Antibody Fv designs against a Bradyrhizobium acyl carrier protein

The target was an acyl carrier protein from Bradyrhizobium, a member of the family of small proteins that hold growing acyl chains during biosynthesis.

Target sequence: MTTTRDRVEQYVLDYFHRQWPSATDGTSLADDLGLDAYDIYDIGRHLRGWRGASYTPSEFAACAKVKDIVTLIFQKVHVAEG

Starting Fv: VH: EVQLVQSGAEVKKPGASVKVSCKASGYDITKYKMYWVRQAPGQGLEWIGEIYLFRNRINFNEKFKSRATLTVDTSTSTAYLELSSLRSEDTAVYYCARGPRLAYWGQGTLVTVSS VL: DIQMTQSPSSLSASVGDRVTITCKASQNIINLLAWFQQKPGKAPKGLIYSISNLESGVPSRFSGSGSGTDFTLTISSLQPEDFATYYCQQKGRYSLTFGQGTKVEIK

The site was a largely helical, acidic surface running from Ala30 to Arg45, with a loop at Gly34, Leu35 and Asp36. Gln19 and Trp20 flanked it, as did Pro57, Ser58 and Ala61. Below, HC and LC mark the antibody's heavy and light chains, and unprefixed residues belong to the target. Numbering is sequential along each chain rather than by an antibody scheme. All structures and binding outcomes were computed, and none was checked by experiment.

In the starting model, HC Lys33 formed salt bridges with Asp36 and Asp39, and HC Arg57 also paired with Asp39. HC Tyr32 and HC Tyr52 hydrogen-bonded to the target backbone, HC Phe54 lay against Gln19 and Trp20, and LC Ile30, LC Leu32 and LC Arg93 gathered around Tyr38. Each mutant was built on and compared with the best design so far, called the reference, which was initially the starting Fv.

HC Pro100→Val + HC Arg101→Gln, both in CDR-H3, came out behind in the prediction. The proline had rested against Ala30, which the arginine only grazed. The model could not place the mutant reliably, so its new contacts were unknown. Losing the rigid ring or the positive charge could each have mattered.

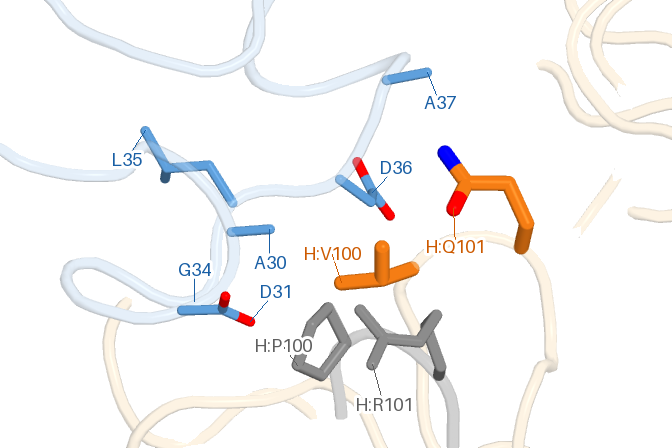
HC Pro100→Val + HC Arg101→Gln near Ala30, Asp31 and Asp36, with old side chains in gray, new ones in orange and target residues in blue. These views use one predicted model apiece and draw its polar contacts as dashes; the text goes by what most predictions agree on, which may be fewer bonds.

HC Lys33→Leu + HC Arg101→Gln was less likely to bind, by the model. Leucine could not replace the salt bridges from this CDR-H1 lysine to Asp36 and Asp39, and no dependable binding position emerged. Removing positive charge opposite an acidic patch was a plausible cause, though the effects of the two substitutions could not be separated.

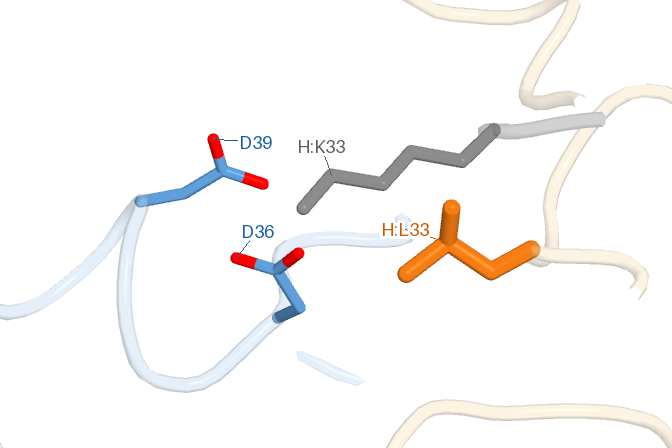
HC Lys33→Leu beside Asp36 and Asp39.

With HC Pro100→Leu + HC Arg101→Asn, predicted affinity decreased. The residues next to Ala30 had again been replaced together, and again the docking was uncertain. The starting Fv remained the reference.

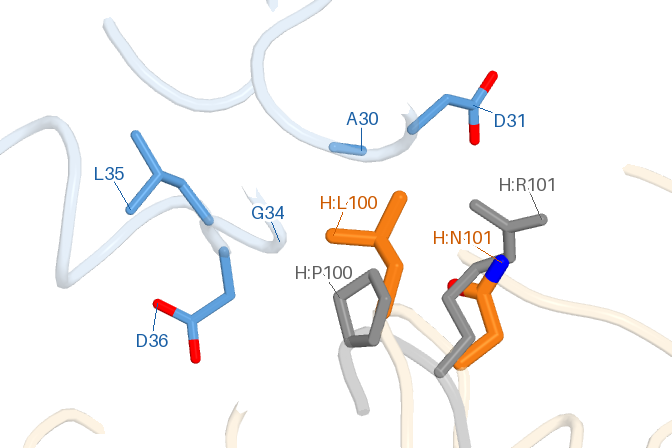
HC Pro100→Leu + HC Arg101→Asn near Ala30, Asp31 and Gly34, with the mutant superimposed on the reference pose.

HC Tyr32→Met left predicted affinity about the same and was not kept. Methionine preserved this CDR-H1 position's contact with Gly34 but gave up the hydrogen bond to the Asp31 backbone. That bond therefore seemed dispensable as long as a sizeable side chain still covered the loop.

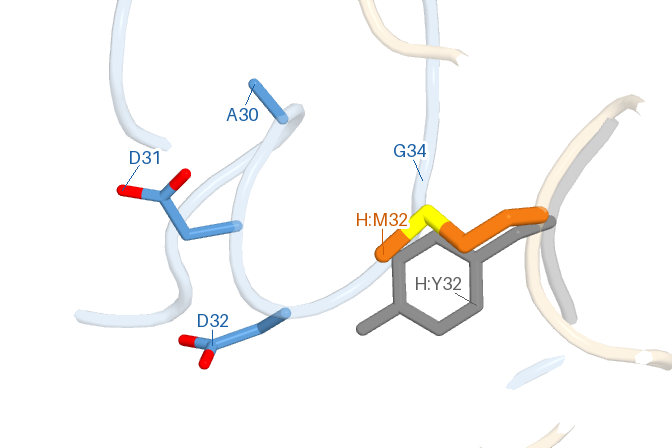
HC Tyr32→Met near Asp31 and Gly34.

The CDR-H1 substitution HC Lys31→Asn was computed to be unfavorable. The lysine had only brushed Leu33 and Gly34, so its contacts did little to explain why the mutant lacked a well-defined pose. Its charge may have provided longer-range attraction to the acidic surface.

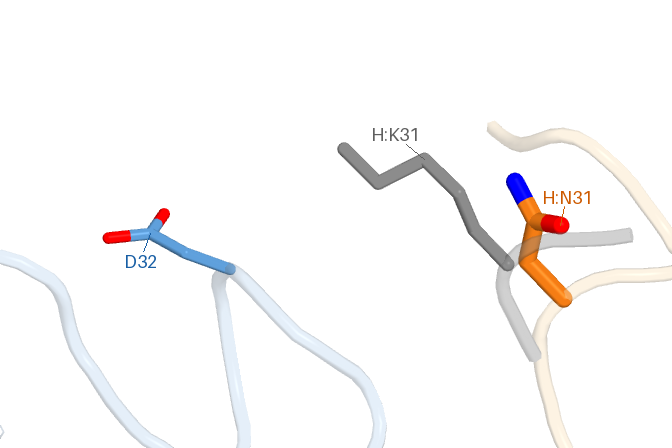
HC Lys31→Asn near Asp32.

HC Arg57→Thr + LC Leu32→Phe finished about level with the reference in the prediction and was set aside. In CDR-H2, threonine lost the salt bridge to Asp39 and found no lasting partner. In CDR-L1, phenylalanine retained leucine's contacts with Ala37 and Tyr38 and extended to Tyr41 and Ala61. Broader packing may have offset the lost charge pair, or both effects may have been small.

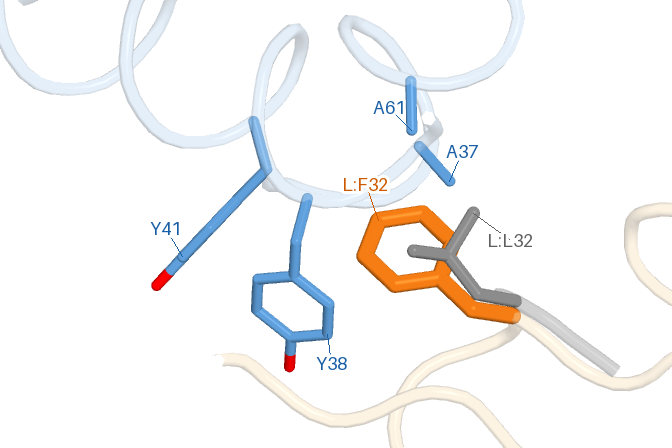
LC Leu32→Phe among Ala37, Tyr38, Tyr41 and Ala61, with the reference superimposed on the new pose.

HC Tyr52→Trp + LC Leu32→Phe was predicted to bind more tightly and became the reference. The CDR-H2 tryptophan gave up tyrosine's hydrogen bond to the Leu33 backbone, stayed against Leu35 and reached Asp39. The phenylalanine again spanned Ala37, Tyr38, Tyr41 and Ala61, this time with HC Arg57 intact. Larger aromatic faces probably covered the site more fully, but neither substitution was tested alone.

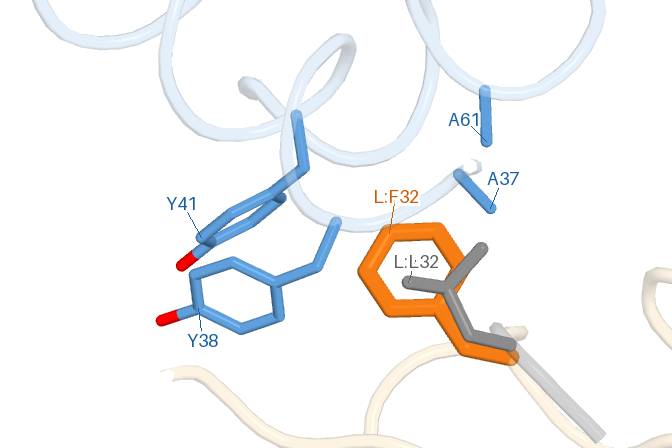
LC Leu32→Phe against Ala37, Tyr38, Tyr41 and Ala61, with the previous reference overlaid on the new pose.

Predicted affinity decreased with HC Lys31→Gly. Lysine had made only glancing contact with Leu33, and glycine was similarly marginal against Leu33 and Gly34. With so little change in packing, the result suggested, as asparagine had, that a long, positive side chain was useful here.

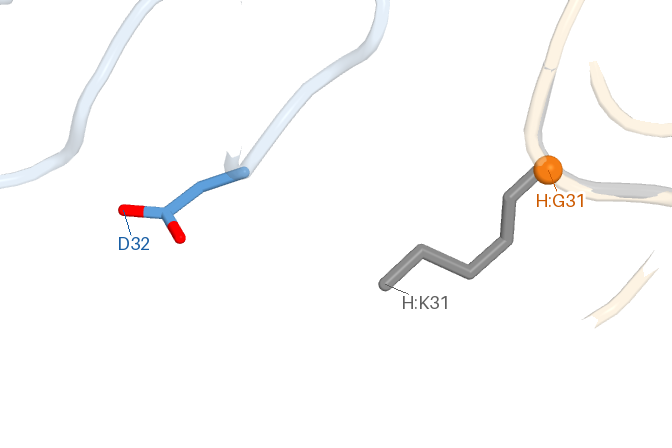
HC Lys31→Gly near Asp32.

HC Lys31→Arg + LC Gly92→Ala came out ahead in the prediction, and both substitutions were carried forward. Arginine kept the charge and lightly touched Trp20 as well as Leu33. The CDR-L3 alanine skimmed Tyr38 as glycine had, while LC Phe32 lost contact with Ala61. These small changes did not clearly explain the gain. Arginine's reach or a stiffer loop with alanine might have contributed.

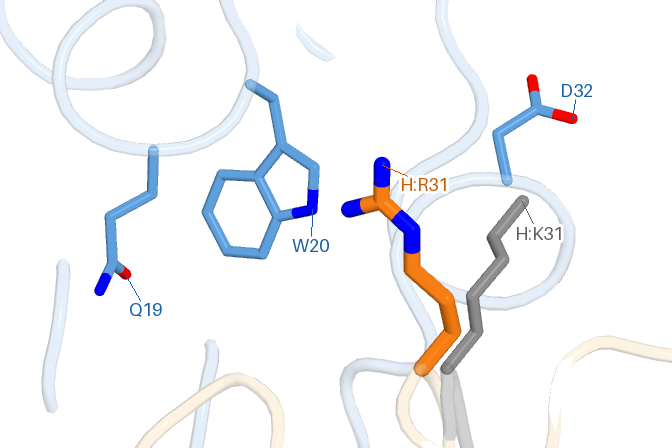
HC Lys31→Arg near Gln19, Trp20 and Asp32.

HC Pro100→Asp was computed to be strongly unfavorable. In this reference the proline sat against Ala30, Gly34, Leu35 and Asp36, whereas the mutant could not be docked with any certainty. Aspartate probably both disturbed that snug fit and brought a negative charge close to the target's own.

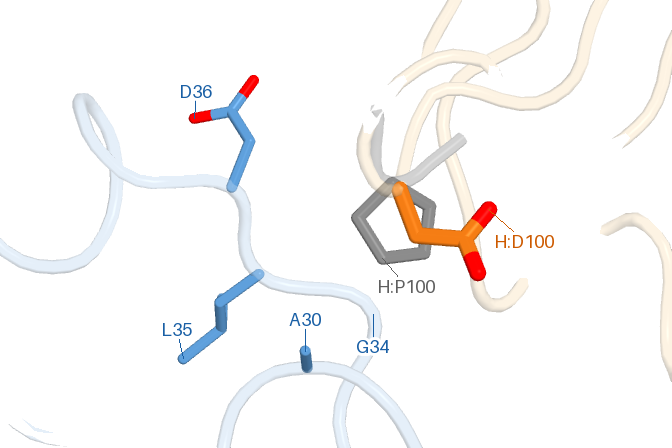
HC Pro100→Asp near Ala30, Gly34, Leu35 and Asp36, with the mutant superimposed on the reference pose.

HC Lys33→Arg was more likely to bind, by the model, and became the reference. Arginine maintained the salt bridges to Asp36 and Asp39. Nearby, HC Trp52 gained contact with Gly34 and HC Tyr35 lost a hydrogen bond to Asp36. The broad guanidinium group may have spanned the carboxylates with better geometry than lysine's amine.

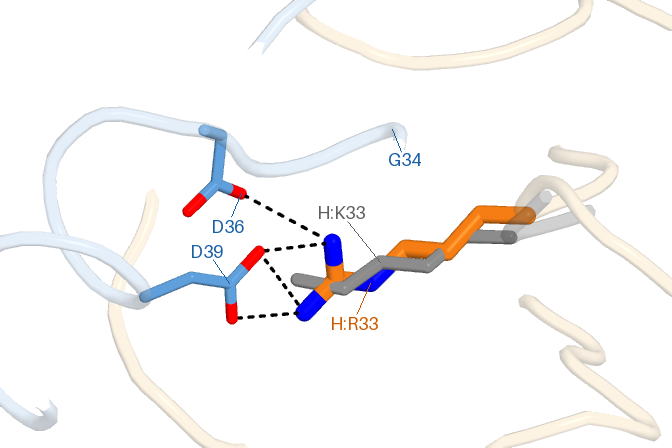
HC Lys33→Arg with Gly34, Asp36 and Asp39.

HC Pro100→Asn was predicted to bind much more weakly. Asparagine stayed against Ala30 and hydrogen-bonded to Asp31, but abandoned Gly34, Leu35 and Asp36. HC Trp52 moved from Gly34 to Leu35, and LC Arg93 lost a salt bridge with Asp42 along with its proximity to the like-charged Arg45. Since asparagine is neutral, charge repulsion could not be the whole problem at this position, and proline's shape seemed to matter.

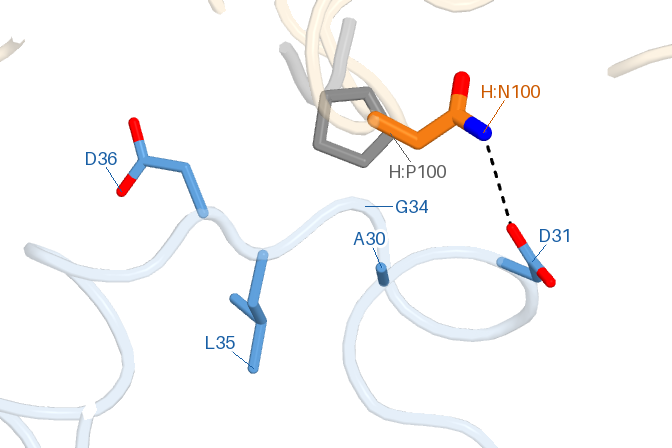
HC Pro100→Asn near Ala30, Asp31 and the Gly34 to Asp36 loop.

In CDR-L1, LC Ile30→Tyr fell far behind in the prediction. Isoleucine had by now settled against Pro57, whereas tyrosine contacted Ala61 and the Fv shifted on the target. HC Tyr32 lost its bond to the Asp31 backbone, HC Arg55 lost its packing with Gln19, and HC Trp52 traded Gly34 for Leu35. The ring was probably too bulky for this edge of the site, displacing contacts well across the interface.

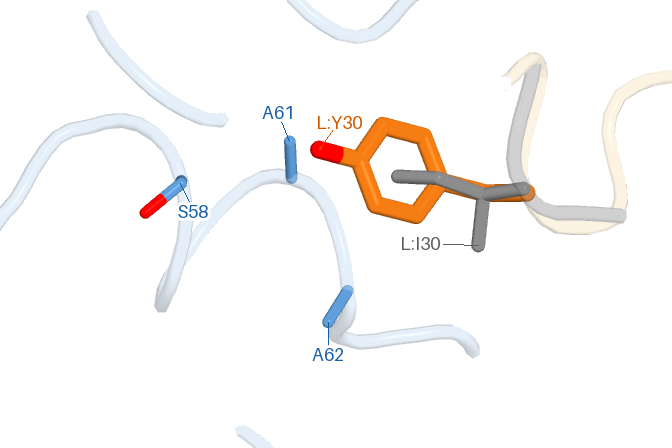
LC Ile30→Tyr near Ser58, Ala61 and Ala62, with the reference superimposed on the new pose.

With HC Trp52→Thr, predicted affinity decreased sharply. Tryptophan had covered Gly34, but threonine made no consistent contact. HC Arg55 left Gln19 and paired with Asp42, and HC Pro100 came away from Ala30. New contacts from HC Tyr35 to Asp36 and from HC Phe54 to Leu35 did not compensate. A large ring here appeared to hold the surrounding interface in place.

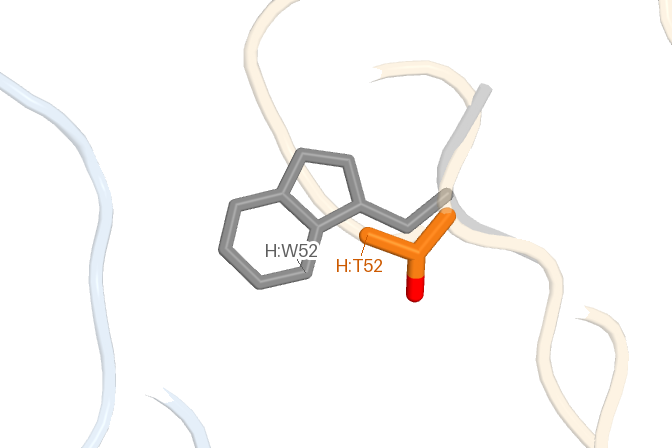
HC Trp52→Thr, with the reference superimposed on the new pose and no target residue close enough to draw.

HC Tyr32→Thr + HC Phe54→Tyr was predicted to bind more weakly. Threonine lost the hydrogen bond and packing with Asp31 and scarcely reached Gly34. The new CDR-H2 tyrosine stayed against Gln19 and Trp20 and added hydrogen bonding involving the Gln19 backbone. Elsewhere, HC Pro100 lost Leu35, and LC Arg93 moved away from Asp42 and Arg45. Given the earlier tolerance of methionine, threonine's small size was a plausible cause, though it was not isolated.

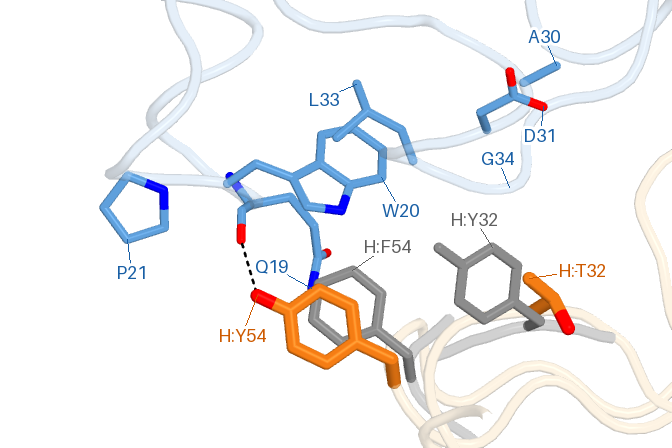
HC Tyr32→Thr + HC Phe54→Tyr near Gln19, Trp20, Asp31 and Gly34.

HC Pro100→His was far less likely to bind, by the model. Histidine lay against Ala30 and Asp31 and hydrogen-bonded to the Ala30 backbone, but left Gly34, Leu35 and Asp36. LC Ile30 picked up Ser58, while LC Arg93 lost its salt bridge to Asp42. As with asparagine, a new hydrogen bond apparently could not replace proline's fit against the loop.

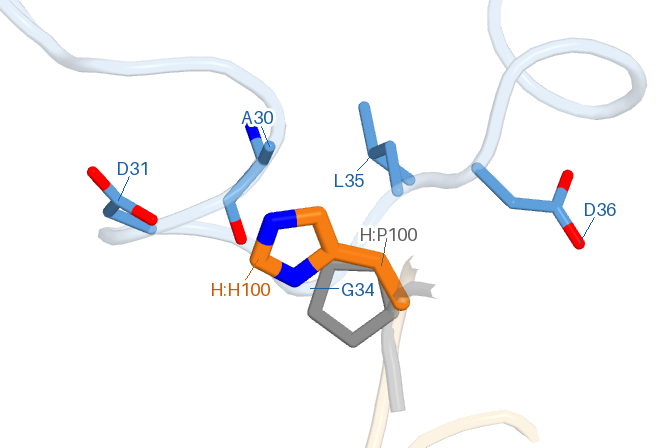
HC Pro100→His near Ala30, Asp31 and the Gly34 to Asp36 loop.

The best design overall carried HC Lys31→Arg + HC Lys33→Arg + HC Tyr52→Trp + LC Leu32→Phe + LC Gly92→Ala. It was predicted to bind much more tightly than the starting Fv, and its interface was modelled with confidence.

Final Fv: VH: EVQLVQSGAEVKKPGASVKVSCKASGYDITRYRMYWVRQAPGQGLEWIGEIWLFRNRINFNEKFKSRATLTVDTSTSTAYLELSSLRSEDTAVYYCARGPRLAYWGQGTLVTVSS VL: DIQMTQSPSSLSASVGDRVTITCKASQNIINFLAWFQQKPGKAPKGLIYSISNLESGVPSRFSGSGSGTDFTLTISSLQPEDFATYYCQQKARYSLTFGQGTKVEIK

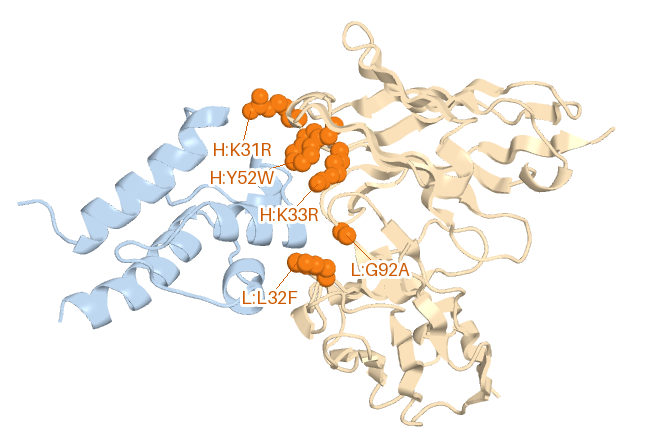
The whole final complex, with the target in pale blue, the Fv in pale orange and side chains that differ from the start as orange spheres.

The predictions favored positive charge facing the target's acidic center. HC Arg33, preferred over lysine, bridged Asp36 and Asp39, supported by LC Lys91 at Asp36, HC Arg57 at Asp39 and LC Arg93 at Asp42. HC position 31 also did best with a long, basic residue despite making little contact.

Around those charges, the model favored close packing: proline at HC 100 against Ala30 and the Gly34 to Asp36 loop, a large aromatic at HC 52, and a sizeable side chain at HC 32. The best design also had LC Phe32 across Ala37, Tyr38 and Tyr41, and HC Phe54 and HC Arg55 against Gln19 and Trp20. The predictions argued against replacing HC Pro100, shrinking HC Trp52, putting a bulky ring at LC 30, removing positive charge from CDR-H1, or trading packing on the target loop for an extra hydrogen bond.